# Refining a Minibinder Against Sporulation Protein YyaC

The target was sporulation protein YyaC, or possibly one domain of it, and the binder was a 70-residue minibinder.

Target sequence: MDILKISYNNLNAISKISEVLRDIVNEDTLIVCIGSDRVLADSLAPMIGSILEKSTIRNKIFGVLGDSIHALNLEQKIQAIKNNYPNSNIIAIDACISKISDKGTIIISNKPVKPGLGVDKKLLEVGDYSIVGIIGRNKYDIYDTSDPELILDLADVISKSLISILLEKEERMIV

Starting binder: MDEEDEDILKFFMALLEYVSEEYSEEDDDDDDGEKKKEKKKRKAELAALLLDLFEAFMARREKKKKKKKQ

This is the structural model for those sequences.
Amino acid sequence: MDILKISYNNLNAISKISEVLRDIVNEDTLIVCIGSDRVLADSLAPMIGSILEKSTIRNKIFGVLGDSIHALNLEQKIQAIKNNYPNSNIIAIDACISKISDKGTIIISNKPVKPGLGVDKKLLEVGDYSIVGIIGRNKYDIYDTSDPELILDLADVISKSLISILLEKEERMIV
Amino acid sequence: MDEEDEDILKFFMALLEYVSEEYSEEDDDDDDGEKKKEKKKRKAELAALLLDLFEAFMARREKKKKKKKQ
């Protein structure tokens, strides 16, 4: 079920995303960013991961530029994460195409992402919750990589929203 | 240089080149100077973000090299 759909352009995007995330994430939440850092359109999630890793939040972050989680290593990386953190809440971050939602839409839901393609009999699902950035309408938009500003803007909004709420929660624990 | 490192560097160079383009001086001046200021501010914010990402990537690469020497 989609909890929030909002455009990155919305003047209140960060505050609305942070309000929704307040009930979803905490200091023990694992942030799993799924995407290849070799294709601009698929690099949204690892960009977010790198921004979060550079910030002062204490959450565990998986999938960053230079150490991304993608189709070739997905099963291995996800299995290792679940083995090491079997009871942790996971929020998955991914980029997606959509015929229904406009590009630039950020979707938060209580559904996992399904990044494995062509495996109808066995679907690898990642996350208890998800944040998805819509980057285009079809596969050709992904290969064209025609809008680097969109990718960077999406990454900026999503990362700022996560950092804002997670740092707020950390400050309350310290006091 | 590793083939993986080379691909990542090409990716960063392409993004840096994009955000480093001079702001186009348009003779077709928009009457809305506020939109122009907003775009310039936004481009500067994106450039700062991209430099932070590049710095984080380089730090990770340096840590990997130091561990190999041990």

The site on YyaC was made of helices and loops. It offered hydrophobic side chains such as Leu40, Met47, Leu65 and Leu152, acidic ones such as Glu53, Asp67, Glu149 and Asp156, and basic ones such as Arg38 and Lys54.

All structures and binding effects described here were predicted, and however plausible, none was measured. Each design was compared with the parent sequence, meaning the best binder up to that point. The first parent was the starting binder, which the calculation could not place reliably on the target.

## 1. Arg60 to His and Lys64 to Arg

The first design changed two basic residues in the binder's second helix, Arg60 to His and Lys64 to Arg. With the parent's position uncertain, neither had known target partners.

The design scored level with the parent and was set aside. Its placement was still unresolved, so it said little about either side chain.

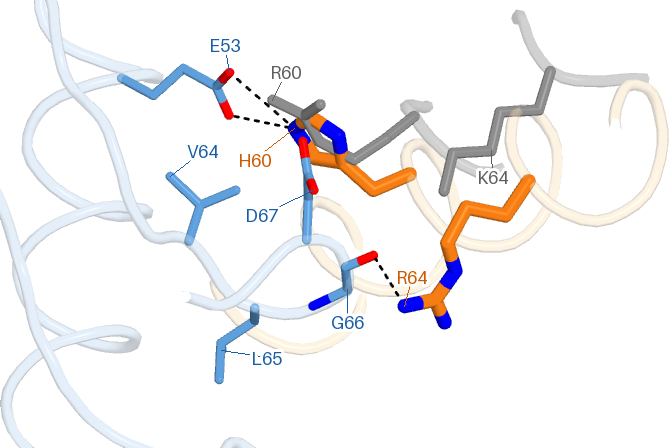
Arg60 to His and Lys64 to Arg, with old side chains in gray, new ones in orange, and target Glu53, Val64, Leu65, Gly66 and Asp67 in blue. Throughout, dashed lines are the polar contacts of just the one model drawn; the text goes by what most predictions agree on, which may be fewer bonds.

## 2. Arg60 to Met

Binder Arg60, still without assignable contacts, was replaced by Met, which is long and flexible but uncharged.

The calculation disfavored this replacement, and it was dropped. Neither sequence docked convincingly, so no contact could account for the decline.

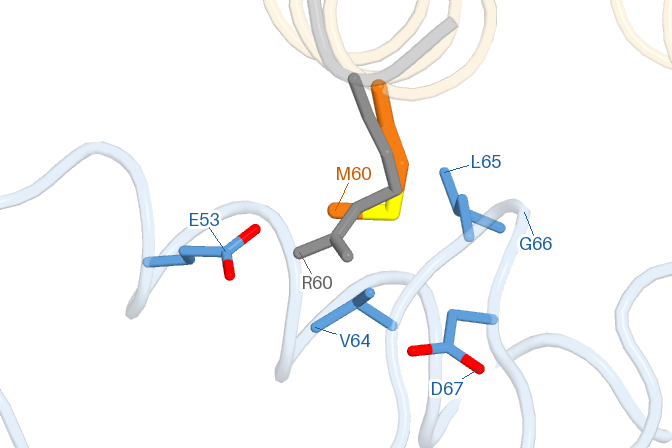
Arg60 to Met, shown with target Glu53, Val64, Leu65, Gly66 and Asp67.

## 3. Asp30 to Gly

Asp30 lay in the acidic loop between the binder's helices and had no established partner. Gly removed its charge and gave the backbone more freedom.

The calculation was indifferent, and Asp30 stayed. The binder still had no dependable position on YyaC.

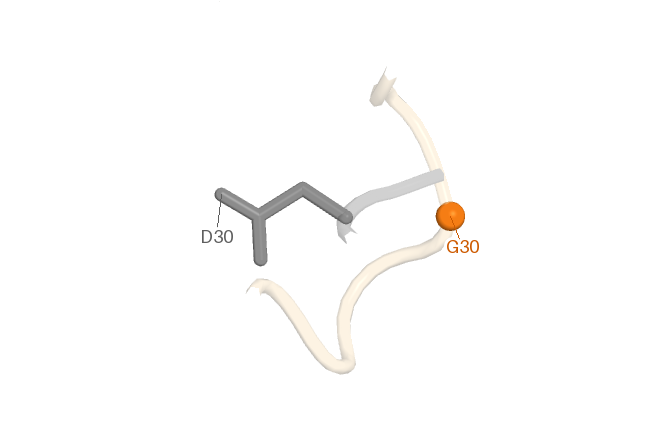
Asp30 to Gly, with the old binder laid onto the new pose and no target residue near enough to draw.

## 4. Glu22 to Lys

Replacing Glu22 with Lys reversed a charge in the binder's first helix. The contacts of the old Glu were unknown.

This design scored above the parent and took its place. The binder now adopted a credible pose, in which Lys22 formed a salt bridge with target Glu149. A Glu here would probably have repelled that carboxylate, so the reversal may have turned a conflict into an anchor.

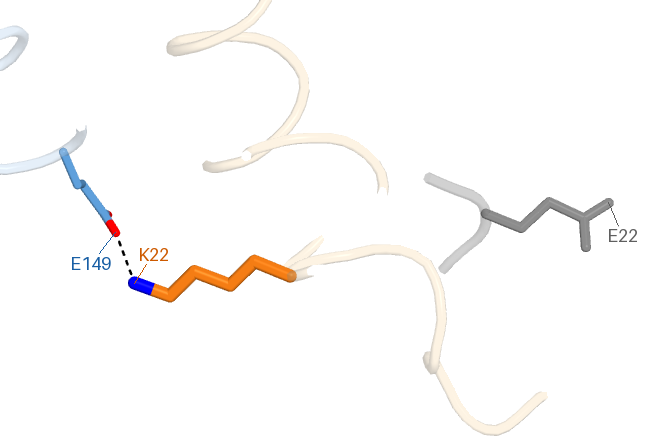
Glu22 to Lys with target Glu149, the old binder laid onto the new pose.

## 5. Lys64 to Arg

Binder Lys64, which only grazed target Gly66, was changed to Arg on its own.

The result was effectively a tie, and Lys was retained. Arg made the same marginal contact, suggesting that its broader charged group had found little to use. Elsewhere, binder Asp52 came to rest against target Lys54, without evident benefit.

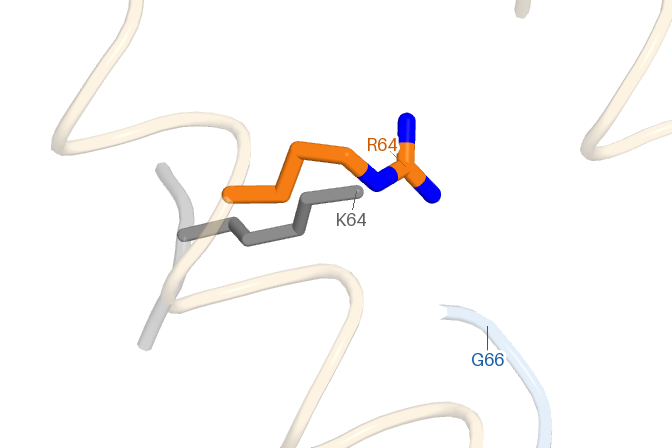
Lys64 to Arg, shown with target Gly66.

## 6. Ile8 to Val and Glu45 to His

Two replacements came together. Ile8, in the binder's first helix, lay against target Asp37 and was shortened to Val. Glu45, in the second helix, had no consistent partner and became His.

The calculation strongly favored the pair, and both entered the parent sequence. Val8 still touched Asp37, while His45 formed a hydrogen bond with target Asp156. Binder Glu4 gained contact with target Asp37 and Gly66 and a hydrogen bond to the backbone of Ser68. Binder Arg42 lost its packing against target Glu149, as did binder Leu49 against target Ile51.

Exchanging a negative charge for a hydrogen-bond donor beside Asp156 made chemical sense, and the smaller Val may have let the first helix settle differently. Neither replacement was tested alone, so the gain could not be assigned to either.

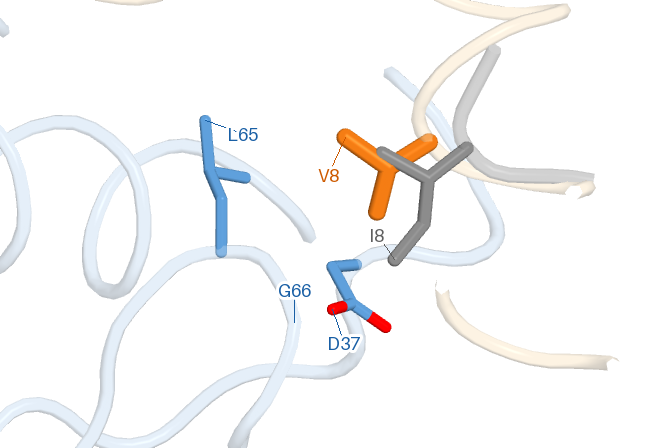
Ile8 to Val, shown with target Asp37, Leu65 and Gly66.

## 7. Arg60 to His

In the current parent, binder Arg60 formed salt bridges with target Glu53 and Asp67 and leaned against Val64 and Asp67. It was replaced by His.

The design scored above the parent, and His60 was carried forward. It made hydrogen bonds with both acids, kept the packing against Val64 and Asp67, and added packing against Glu53. The compact ring may have fitted between these groups more snugly while still serving as a polar partner. The same replacement had been part of design 1, where the lack of a defined interface may have hidden its value.

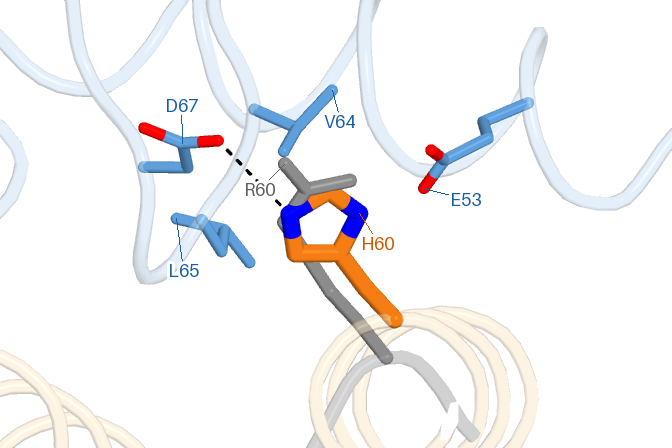
Arg60 to His, shown with target Glu53, Val64, Leu65 and Asp67.

## 8. Phe12 to Asp and Tyr18 to Asp

Two aromatic residues of the binder's first helix both became Asp. Phe12 had rested on target Leu65, while Tyr18 had lain against target Pro148 and Glu149 and formed a hydrogen bond with the latter.

This design scored far below the parent and was discarded. The binder could no longer be placed with confidence. The likely causes were lost aromatic surface and new negative charges, one facing a leucine and the other a glutamate, although their separate costs were unknown.

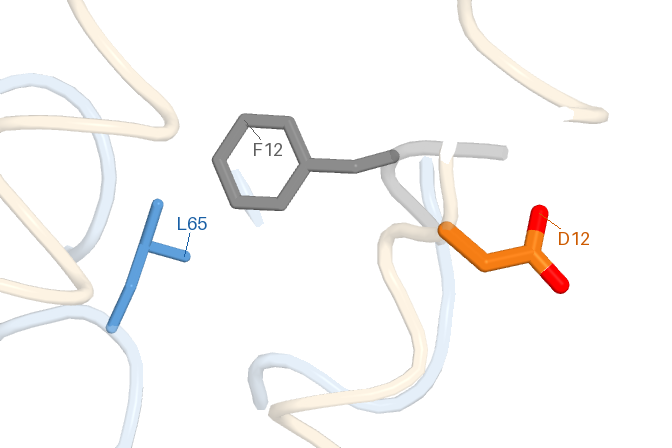
Phe12 to Asp with target Leu65, the variant laid onto the earlier design's pose.

## 9. Leu46 to Ala

Leu46, in the binder's second helix, sat against target Glu149. Ala reduced it to a methyl group.

The calculation heavily disfavored the replacement, the pose became uncertain, and Leu46 was kept. Its modest contact with the target hardly explained so large an effect. Leu46 may also have supported the binder's own helix packing or positioned neighbors that reached Glu149.

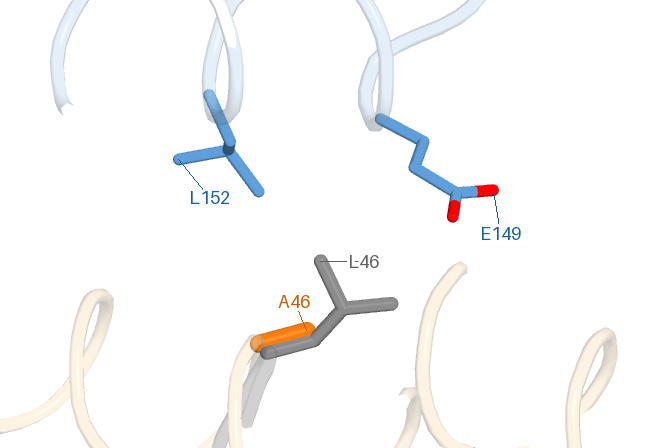
Leu46 to Ala, shown with target Glu149 and Leu152.

## 10. Lys64 to Arg

By this point, binder Lys64 donated a hydrogen bond to the backbone of target Gly66. Arg was tried again in this setting.

It scored about the same as the parent, which stayed unchanged. Arg kept the hydrogen bond and also touched target Asp67. Either long donor apparently served, and the extra contact brought no clear advantage.

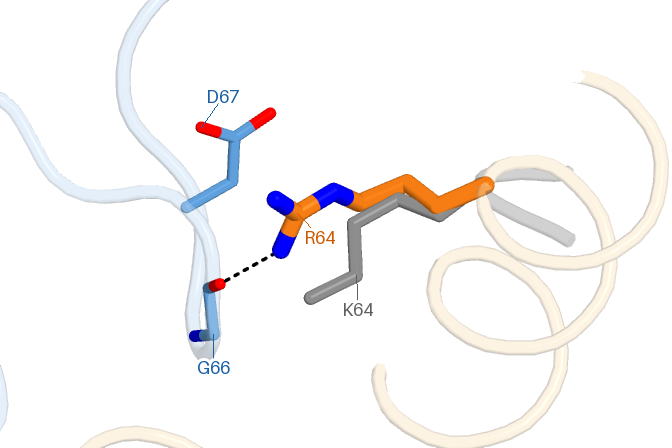
Lys64 to Arg, shown with target Gly66 and Asp67.

## 11. Leu49 to Phe and Lys64 to Arg

Binder Leu49, which contacted target Leu152 and Asp156, was enlarged to Phe. Alongside it, Lys64, the donor to target Gly66, became Arg.

The calculation had no real preference, and neither replacement was kept. Phe49 extended its reach to target Ile51 and Ala155, and binder Leu15 met target Leu40. Arg64, however, only brushed Gly66 and Asp67. Gains and losses might have cancelled, or each might simply have been small.

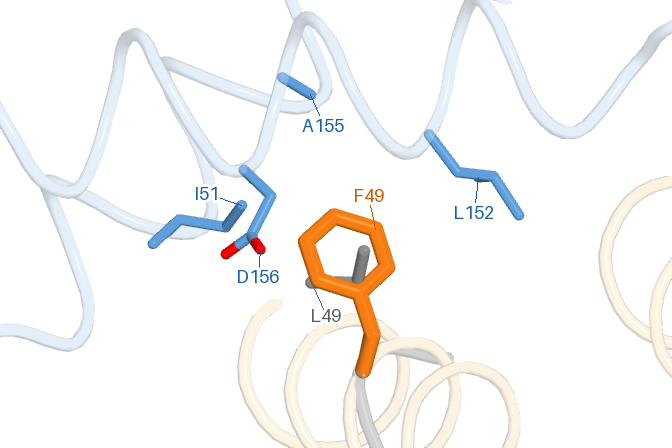
Leu49 to Phe, shown with target Ile51, Leu152, Ala155 and Asp156.

## 12. Leu49 to Phe

This design isolated Leu49 to Phe, at the binder position facing target Leu152 and Asp156.

Again the design scored level with the parent, and Leu remained. The ring made the same wider contacts, including Ile51 and Ala155, while binder Asp52 lost its salt bridge with target Lys54. There seemed to be room for a larger hydrophobic group, but filling it gave no net gain in predicted binding.

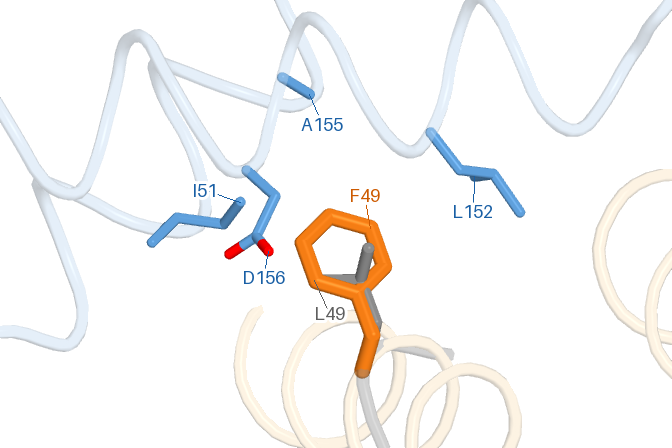
Leu49 to Phe as a single replacement, shown with target Ile51, Leu152, Ala155 and Asp156.

## 13. Ala14 to Gly

Ala14, in the binder's first helix, made no lasting contact with the target. It was replaced by Gly.

The change was neutral in the calculation and was not adopted. Gly14 also stayed clear of the target. Although glycine generally destabilizes helices, no such cost was apparent here.

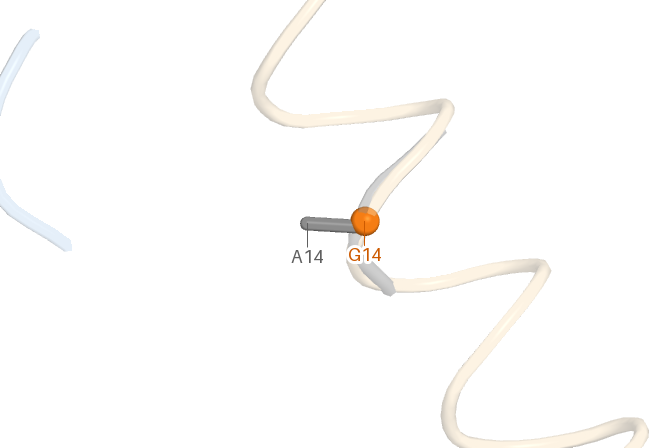
Ala14 to Gly, with no target residue close enough to draw.

## 14. Lys63 to Arg

Lys63, in the binder's second helix, made only slight contact with target Glu53. It became Arg.

The design was neither favored nor disfavored, so Lys63 stayed. Arg63 did form a salt bridge with Glu53. Ion pairs at the edge of an interface compete with water and often add little, which may have been the case here.

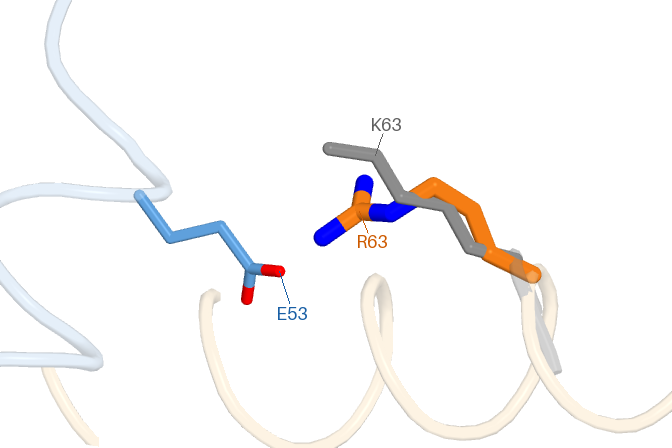
Lys63 to Arg, shown with target Glu53.

## 15. Lys64 to Phe

Binder Lys64, with its hydrogen bond to the backbone of target Gly66, was replaced by Phe.

The design fell below the parent and was rejected. Phe found no stable partner. In addition, binder Glu4 lost its hydrogen bonds with target Ser68, and binder Asp7 lost its packing against target Arg38. Since Arg had been tolerated and Phe was not, this position probably needed a flexible polar group beside the target's loop.

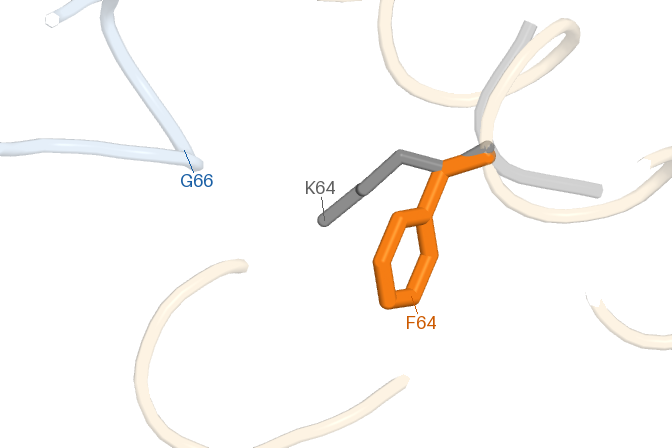
Lys64 to Phe, shown with target Gly66.

## 16. Arg42 to Asn

Arg42, in the binder's second helix, formed salt bridges with target Glu149 and Asp153. It was changed to the shorter, neutral Asn.

The calculation strongly disfavored the design, and Arg42 was retained. No reliable pose remained. Asn presumably lacked both the reach and the charge to join the two acids. Unlike the salt bridge added at position 63, these ion pairs appeared central to the modelled interface.

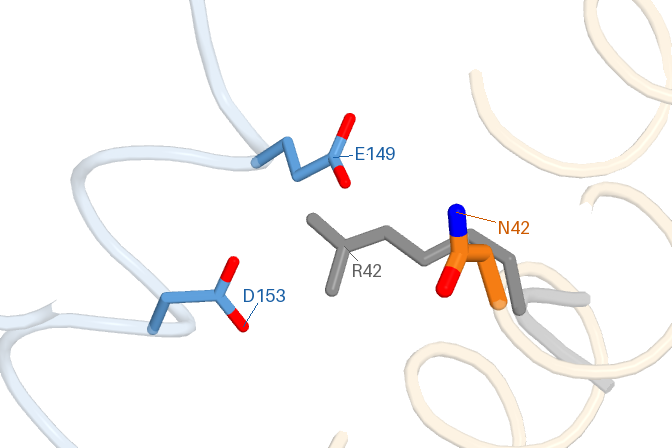
Arg42 to Asn, shown with target Glu149 and Asp153.

## 17. Phe11 to Met

Phe11, in the binder's first helix, pressed against target Leu40, Ser43 and Met47. It was replaced by Met.

This design scored above the parent and succeeded it. Met11 kept the contacts with Leu40 and Met47 but gave up Ser43, and binder Leu15 now reached Leu40. A flexible side chain may have followed this hydrophobic surface better than a rigid ring, letting its neighbor move in.

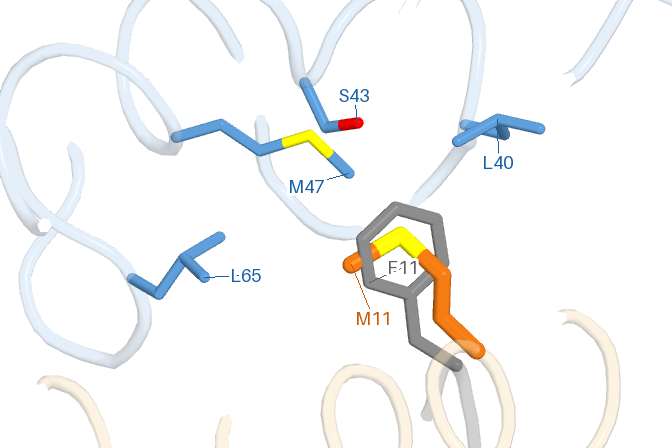
Phe11 to Met, shown with target Leu40, Ser43, Met47 and Leu65.

## The resulting binder

Design 17 was the best overall. It carried Ile8 to Val, Phe11 to Met, Glu22 to Lys, Glu45 to His and Arg60 to His. It scored far above the starting binder, and its interface was predicted with confidence.

Final binder: MDEEDEDVLKMFMALLEYVSEKYSEEDDDDDDGEKKKEKKKRKAHLAALLLDLFEAFMAHREKKKKKKKQ

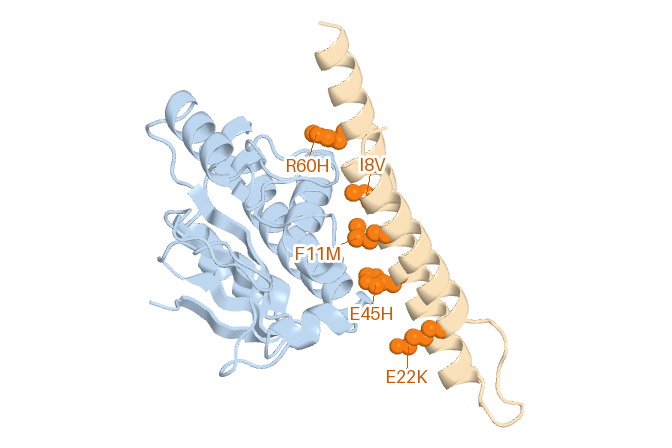
The final complex, with the target in pale blue, the binder in pale orange, and side chains that differ from the start as orange spheres.

## What the predictions favored for YyaC

The predictions favored positive or hydrogen-bonding partners for the target's acidic helix. Binder Lys22 paired with Glu149, Arg42 bridged Glu149 and Asp153, and His45 met Asp156. Binder Tyr18 and Tyr23 added hydrogen bonds to Glu149, with Leu46 resting against it.

The hydrophobic surface was covered by nonpolar side chains. Binder Met11 and Leu15 met target Leu40, Met11 and Leu53 met Met47, Phe12 and Phe57 met Leu65, and Leu49 and Leu50 met Leu152. Extra bulk was not rewarded: Met was preferred to Phe at position 11, and Phe only matched Leu at position 49.

Around the target's loop, the calculation favored His at binder position 60, between target Glu53 and Asp67, and Lys or Arg at position 64, beside Gly66. Acidic residues had a place where the target was basic, with binder Glu3 and Asp7 facing Arg38 and binder Asp52 and Glu55 facing Lys54, though these were never varied.

The predictions argued against an acid at binder position 22, Asp at positions 12 and 18 together, Asn in place of Arg42, Ala in place of Leu46, and Phe at position 64. Matching charge and shape at the main contacts counted for more than adding contacts around the edge.